The target is a NUDIX domain-containing protein from Cyanobacteriota. Its site combines acidic loops with aromatic and aliphatic side chains, and the binder is an antibody Fv.

Target sequence: MNYPVSERVGAFIIRKNVKSLYELLLFEHPDCEESPIQIPGGGIESGESIEAALNREIHEESGLTNLKIIRKLGIADICWLDTKITNRRHCFLLEASFITRDRWEHIVHGDGIDAGFRFSYFWHRPAIDFTLPDEFRVFMTPHHIPELYNSVS

Starting binder: VH: EVQLVQSGAEVKKPGESLKISCKGSGYVFKYYGIGWVRQMPGKGLEWMGDIIIGNDKATYSEKFKVQVTISADKSISTAYLQWSSLKASDTAMYYCARLVVFLPYYFETYMDYWGQGTLVTVSS VL: DIVMTQTPLSLSVTPGQPASISCRSSQSLVDPLGNQRLHWYLQKPGQSPQLLIYKGSNRFSGVPDRFSGSGSGTDFTLKISRVEAEDVGVYYCSQTYDFPYTFGQGTKVEIK

Co-folded model of the target and the binder:
Amino acid sequence: MNYPVSERVGAFIIRKNVKSLYELLLFEHPDCEESPIQIPGGGIESGESIEAALNREIHEESGLTNLKIIRKLGIADICWLDTKITNRRHCFLLEASFITRDRWEHIVHGDGIDAGFRFSYFWHRPAIDFTLPDEFRVFMTPHHIPELYNSVS
Amino acid sequence: EVQLVQSGAEVKKPGESLKISCKGSGYVFKYYGIGWVRQMPGKGLEWMGDIIIGNDKATYSEKFKVQVTISADKSISTAYLQWSSLKASDTAMYYCARLVVFLPYYFETYMDYWGQGTLVTVSS
Amino acid sequence: DIVMTQTPLSLSVTPGQPASISCRSSQSLVDPLGNQRLHWYLQKPGQSPQLLIYKGSNRFSGVPDRFSGSGSGTDFTLKISRVEAEDVGVYYCSQTYDFPYTFGQGTKVEIK
């Protein structure tokens, strides 16, 4: 059975901290504690390029602009049996070392279904107490993102 | 803290319409869903359907799909279950429950807080 | 439709003794993230259902630790280590793996 594909983007945004170690930008949902910690991303609109969708979702969900894409990390597919949709997520690594703010809240903009949600952003290094949903976790390796796992300052 | 308050008991005749309500408070309504569960007298629980508030998507059990409409009004944190033409066999207790949804994918997981129930009696 | 089968359908327990309720699904309830899409509810006499255990083994907020859920795939168990008078009612398992979502038949627990 072929399920419809929802084309989506995911943004792995990294910066160097004051110790010259890379950190990953994450967010949580202060108004819904049941939802997991996530990265920015969302659906690709009809007629929209992948890069345009990536920049638009980053801006709508975080307020950030002018991030430089370092590379494509890959594609993660998950098929949800209850919704009968395959989520196909094109994931990218982006540089944001010019951002010095450690925490902020952002009200999601745009006309998407998450518009008006409150996201709380923070920076984090990979650690054993840190877990992303499985569709993002596949890229959390020294192979895919060596920057996050290097200990050289 | 989290509360779901349902509209009061109803006594109706076959063929009449009915819209019952479920008002959520103590949480941000649009982050969740509302499920509707029927319990016929002396019987177990039946999932009728639900609505994911954030994307306004209603999903129905095939048994109930043509008999009821599930809707919500985000501006007043209220979900509805509606019949256009009641039958005597619709006599039951109807519960609403808050549906936990995994963001950002809006996948339904479980119902955590339940309303007090609305007893609907349909008889001539 | 996924059929949820509970055993026993009725259980009479001496206060302070353990109770165990089995729930079997007609197919595996493991989702793509590895979650068990199986939940347990209690409906006390004259009350609405309340969530006890979600996703197989996670105890909901405010639920006493004498309640525990275990199992995987198609076979699940709810255990009450020491039954108290307030634990009487009908216990339901439920799946949210695929539409339509379904409940077991219920297990009535009484104090003898």

Binder residues carry H: for the heavy chain or L: for the light, numbered sequentially along each; target residues have no prefix. Every structure and binding effect here, however plausible, is computed rather than measured. Each design is compared with the baseline, the best design so far.

## Design 1: H:31 and H:108

Q: Is there any binding benefit from Y to F at position H:31 with E to R at position H:108?

A: None; the pair is a predicted liability. In CDR-H1, H:Y31 rests against D31, C32 and F117 and hydrogen-bonds to the R118 backbone, while H:E108 only grazes D82. The substitutions remove a hydroxyl and reverse a charge, but without a reliable structure we cannot apportion blame.

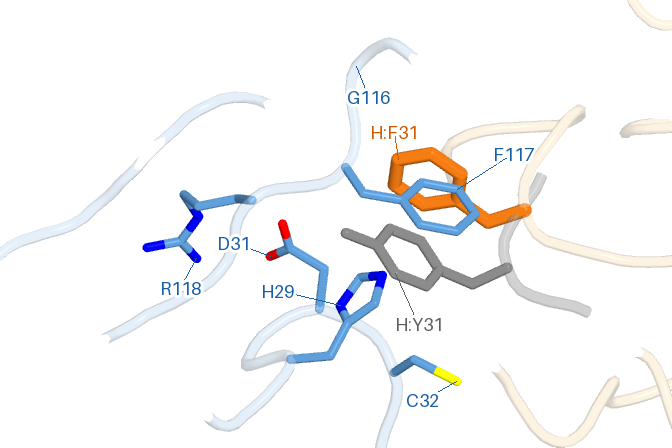
Y to F at position H:31, old side chain gray and new orange, with target D31, C32, F117 and R118 in blue. The close-ups each come from a single predicted structure, whose polar contacts are dashed; some don't hold up in repeat predictions, and the text doesn't count them.

## Design 2: H:102

Q: With F to Y at position H:102, is binding tightened or loosened?

A: Greatly loosened, the prediction says. This CDR-H3 phenylalanine merely brushes E34 and S35, and the variant cannot be placed confidently. Such light contacts do not explain the cost of one hydroxyl.

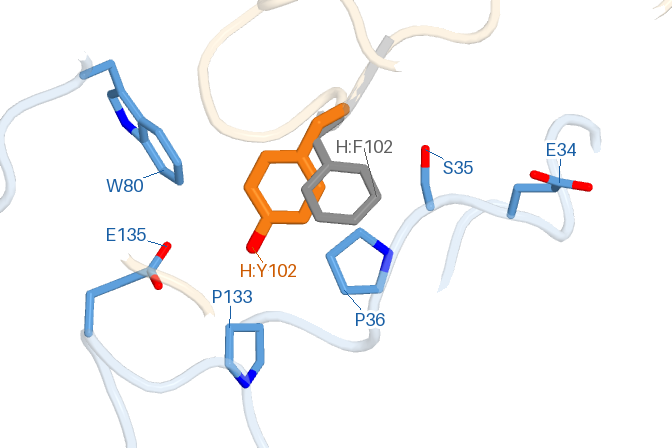
F to Y at position H:102, with target E34, S35, P36 and W80.

## Design 3: H:31 and H:107

Q: Consider Y to F at position H:31 with F to Y at position H:107. Worth it?

A: Probably not; binding is predicted to fall steeply. H:F107 lies against W80 and T83, and the new contacts are uncertain. Phenylalanine at H:31 now appears in two losses, making it a suspect, though neither isolates it.

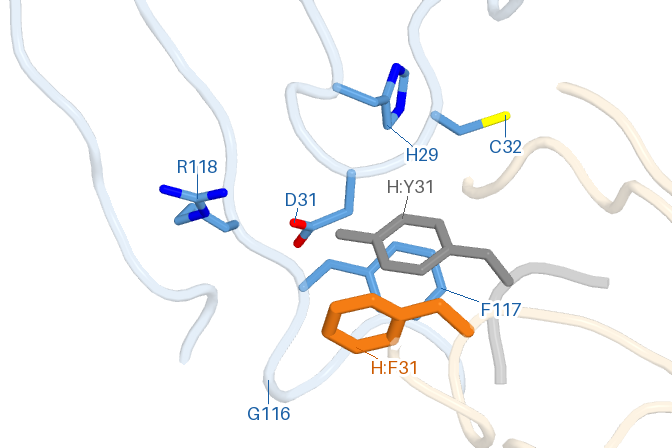
Y to F at position H:31, with target H29, D31, F117 and R118.

## Design 4: H:55

Q: Does binding benefit from N to V at position H:55?

A: No, it is a large predicted liability. H:N55 in CDR-H2 leans on I113, so valine looks like a natural partner, yet no dependable complex emerges. Perhaps the loop needs asparagine's polarity or its tolerance for unusual backbone angles.

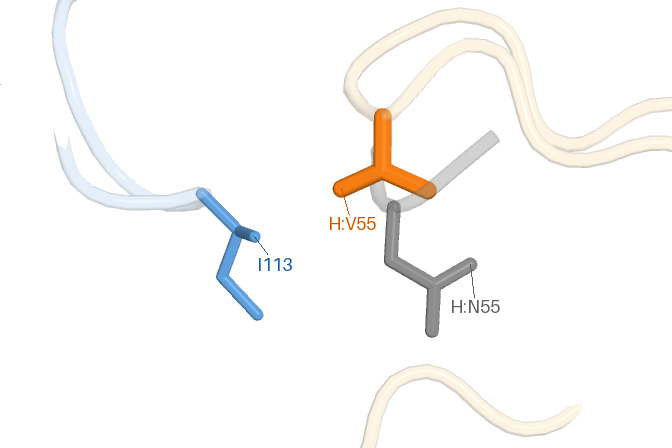
N to V at position H:55, with target I113.

## Design 5: L:97

Q: Does Y to V at position L:97 tighten or loosen binding?

A: It tightens it, by the look of the prediction. The CDR-L3 tyrosine sits against L81, whereas valine only skims L81 and D82. Added contact cannot explain this; a smaller side chain may let neighbouring loops settle. The substitution joins the baseline.

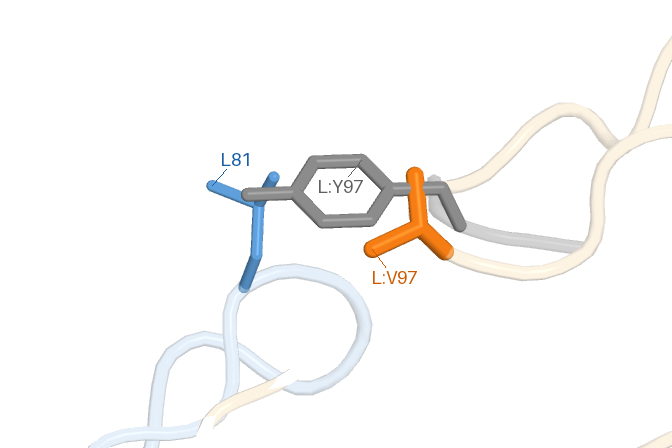
Y to V at position L:97, with target L81.

## Design 6: H:31 and H:103

Q: Is Y to W at position H:31 with L to P at position H:103 worth making?

A: Probably not; a large drop in binding is predicted, with no trustworthy structure. H:L103 touches F117, and its backbone hydrogen-bonds to S35 and Q38. Proline lacks a backbone NH and could disrupt that arrangement, while tryptophan could crowd H:31's neighbours.

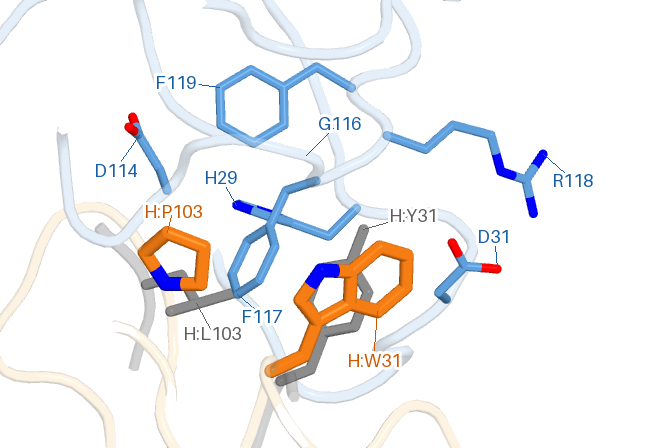
Y to W at position H:31 and L to P at position H:103, with target H29, D31 and F117.

## Design 7: H:54 and L:33

Q: Any binding benefit from G to S at position H:54 with L to D at position L:33?

A: No benefit and no harm are predicted. Glycine grazes I113, whereas serine meets F117. Leucine lies against W80 and D134; aspartate keeps W80, adds P133 and hydrogen-bonds to the D134 backbone, but approaches that residue's negative charge. Gains and repulsion may cancel, and the baseline stands.

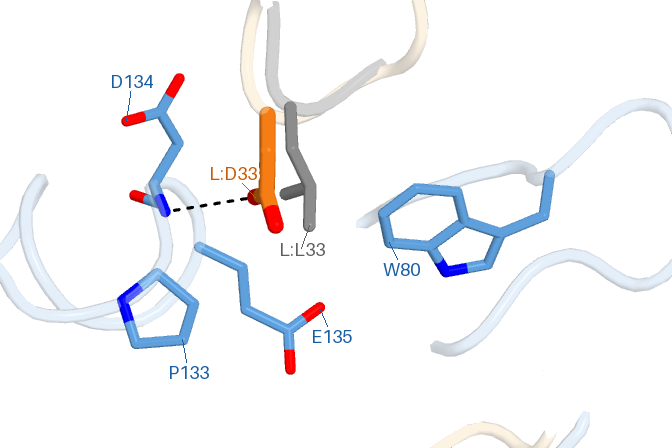
L to D at position L:33, with target W80, P133 and D134.

## Design 8: H:106

Q: With Y to F at position H:106, is binding tighter or looser?

A: Seemingly neither, as modelled. Both rings contact I113, and phenylalanine also reaches F117. The hydroxyl looks dispensable here, but the baseline keeps tyrosine.

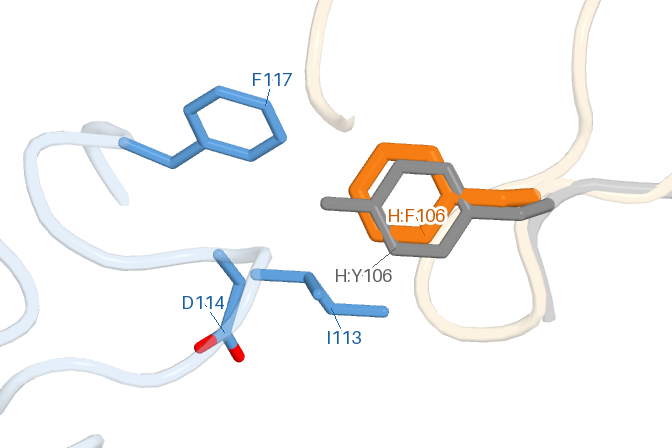
Y to F at position H:106, with target I113, D114 and F117.

## Design 9: H:31 and H:100

Q: Take Y to A at position H:31 with V to N at position H:100. Worthwhile?

A: Probably not; weaker binding is expected. Alanine loses the R118 hydrogen bond and scarcely reaches D31, C32 and F117, while asparagine keeps valine's E34 contact. Elsewhere, CDR-H3 gains hydrogen bonds to R8 and I39, but H:Y32 loses packing against E34. The losses may outweigh the gains.

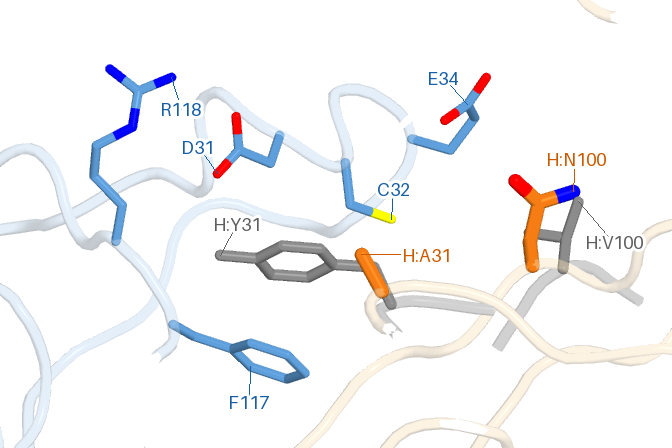
Y to A at position H:31 and V to N at position H:100, with target D31, E34 and F117.

## Design 10: H:32 and L:98

Q: Does binding gain anything from Y to N at position H:32 with D to F at position L:98?

A: Nothing; predicted binding suffers. H:Y32 contacts C32 and hydrogen-bonds to E34, whereas asparagine hardly reaches C32. Phenylalanine at L:98 retains the L81 contact but forfeits the salt bridge to K84. Either missing polar interaction could be responsible.

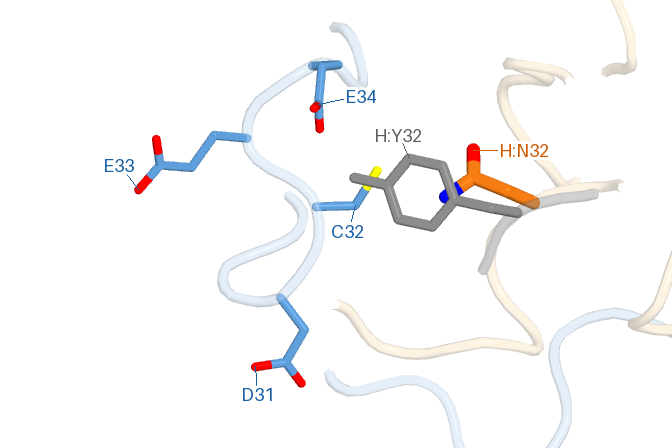
Y to N at position H:32, with target C32 and E34.

## Design 11: H:32 and L:33

Q: Do Y to G at position H:32 and L to G at position L:33 tighten or loosen binding?

A: They loosen it sharply in the prediction, leaving the binder's placement uncertain. Glycine removes the side chains meeting C32 and E34 on one side and W80 and D134 on the other. Added loop flexibility may compound the loss.

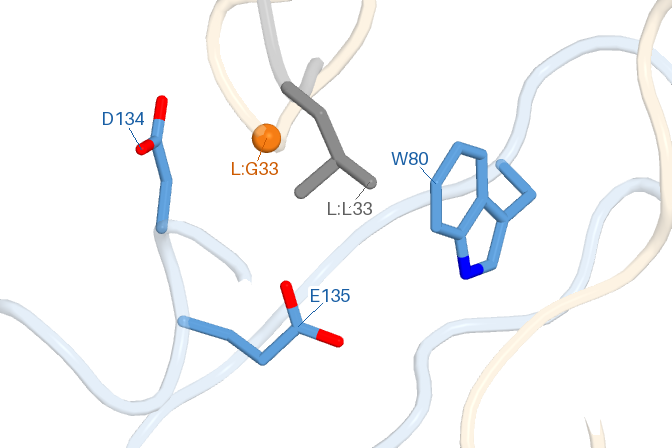
L to G at position L:33, with target W80 and D134.

## Design 12: H:107 and H:112

Q: What about F to Y at position H:107 with D to N at position H:112? Worth it?

A: Probably, yes; a gain in binding is predicted. Either ring at H:107 contacts W80. H:D112 holds a negative charge near E34, while neutral asparagine hydrogen-bonds to it. Replacing repulsion with attraction is the likelier explanation, although it is not tested alone. Both substitutions enter the baseline.

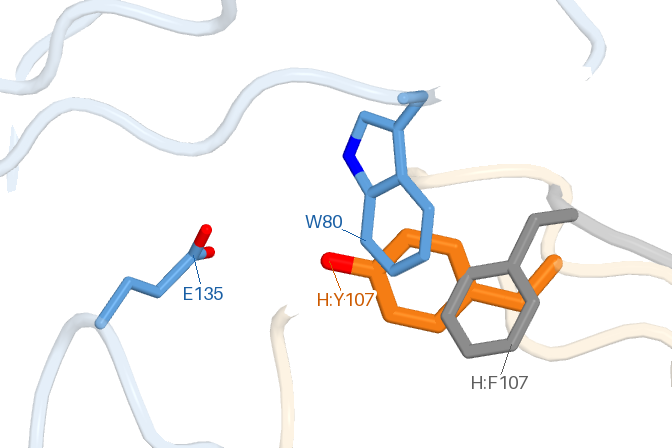
F to Y at position H:107, with target W80 and E135.

## Design 13: H:98 and H:107

Q: Any binding benefit from R to N at position H:98 with Y to I at position H:107?

A: None; this is a computed setback. H:R98 forms a salt bridge with E34, whereas asparagine finds no lasting partner on the target. Isoleucine still touches W80, though H:Y105 loses F136. The missing positive charge plausibly matters, but isoleucine may contribute too.

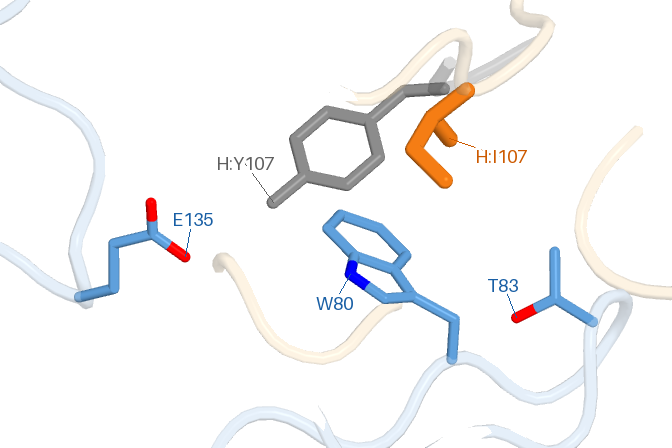
Y to I at position H:107, with target W80, T83 and E135.

## Design 14: H:31 and H:54

Q: With Y to P at position H:31 and G to A at position H:54, is binding tightened or loosened?

A: Tightened, going by the prediction. Proline gives up D31 and the R118 hydrogen bond, keeps C32 and F117, and adds H29. Alanine settles against I113, which H:L103 now also reaches. Better nonpolar packing may repay the lost bond. Both substitutions carry forward, with their separate contributions unknown.

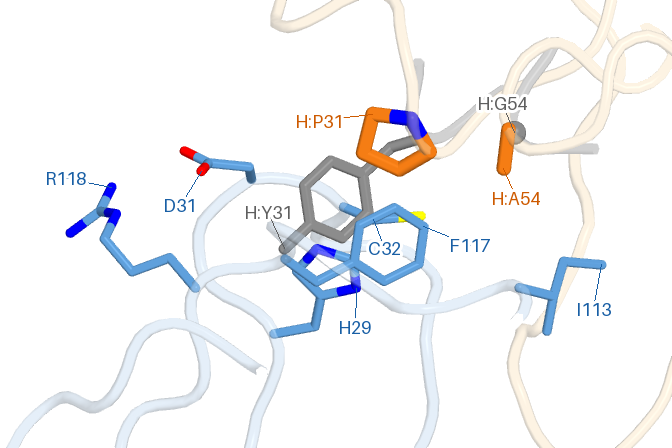
Y to P at position H:31 and G to A at position H:54, with target H29, C32, I113 and F117.

## Design 15: H:31

Q: Is P to F at position H:31 worth making?

A: Probably not; binding is predicted to fall heavily. Phenylalanine keeps H29 and F117 and trades C32 for D31, which hardly explains so large an effect. It offers neither proline's rigidity nor tyrosine's hydroxyl, a possible reason why every design containing it here fares poorly.

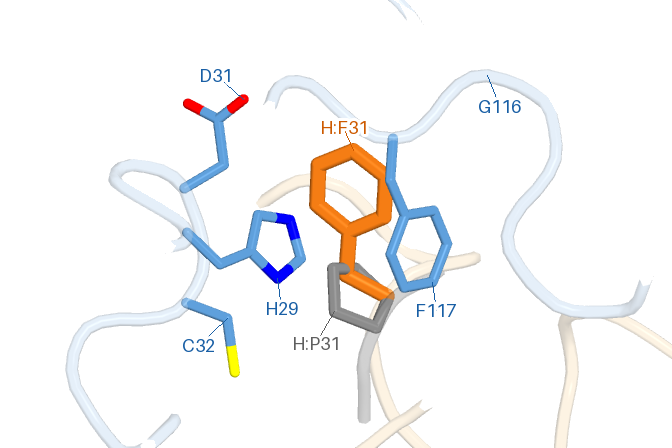
P to F at position H:31, with target H29, D31, C32 and F117.

## What the target wants

Design 14 is the overall best, with a confidently modelled interface and far better predicted binding than the start. It carries the new residues H:P31, H:A54, H:Y107, H:N112 and L:V97.

Final binder: VH: EVQLVQSGAEVKKPGESLKISCKGSGYVFKPYGIGWVRQMPGKGLEWMGDIIIANDKATYSEKFKVQVTISADKSISTAYLQWSSLKASDTAMYYCARLVVFLPYYYETYMNYWGQGTLVTVSS VL: DIVMTQTPLSLSVTPGQPASISCRSSQSLVDPLGNQRLHWYLQKPGQSPQLLIYKGSNRFSGVPDRFSGSGSGTDFTLKISRVEAEDVGVYYCSQTVDFPYTFGQGTKVEIK

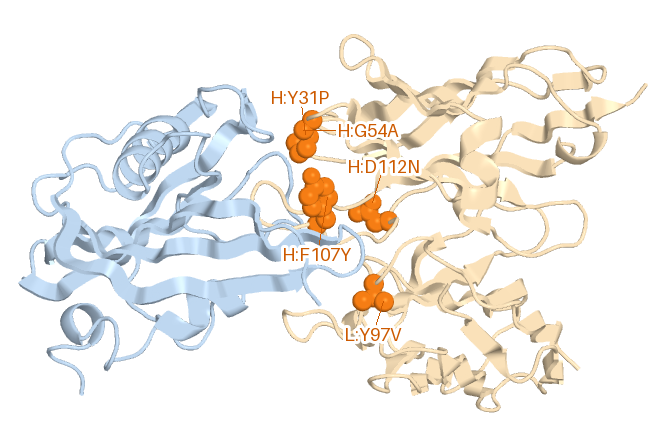
The whole final complex, target pale blue and binder pale orange, with side chains that differ from the start as orange spheres.

The predictions favor surrounding E34 with a positive charge at H:R98 and hydrogen-bond donors at H:Y32 and H:N112. Around H29, C32, I113 and F117, they favor nonpolar packing from H:P31, H:A54 and H:L103, with asparagine retained at H:55.

Aromatics in CDR-H3 carry much of the remaining modelled interface: H:F102 lies along E34 to P36, H:Y105 hydrogen-bonds to the backbone of I39 to G41, and H:Y106 now meets W80 and P133. The light chain supplies nonpolar L:P32 and L:L33 against W80 and acidic L:D98 opposite K84, with valine preferred to tyrosine at L:97.

Single substitutions argue against phenylalanine at H:31, valine at H:55 and tyrosine at H:102. Less directly, the paired predictions discourage proline at H:103, an acid at H:112, and stripping away the side chains that hold E34, W80 and K84.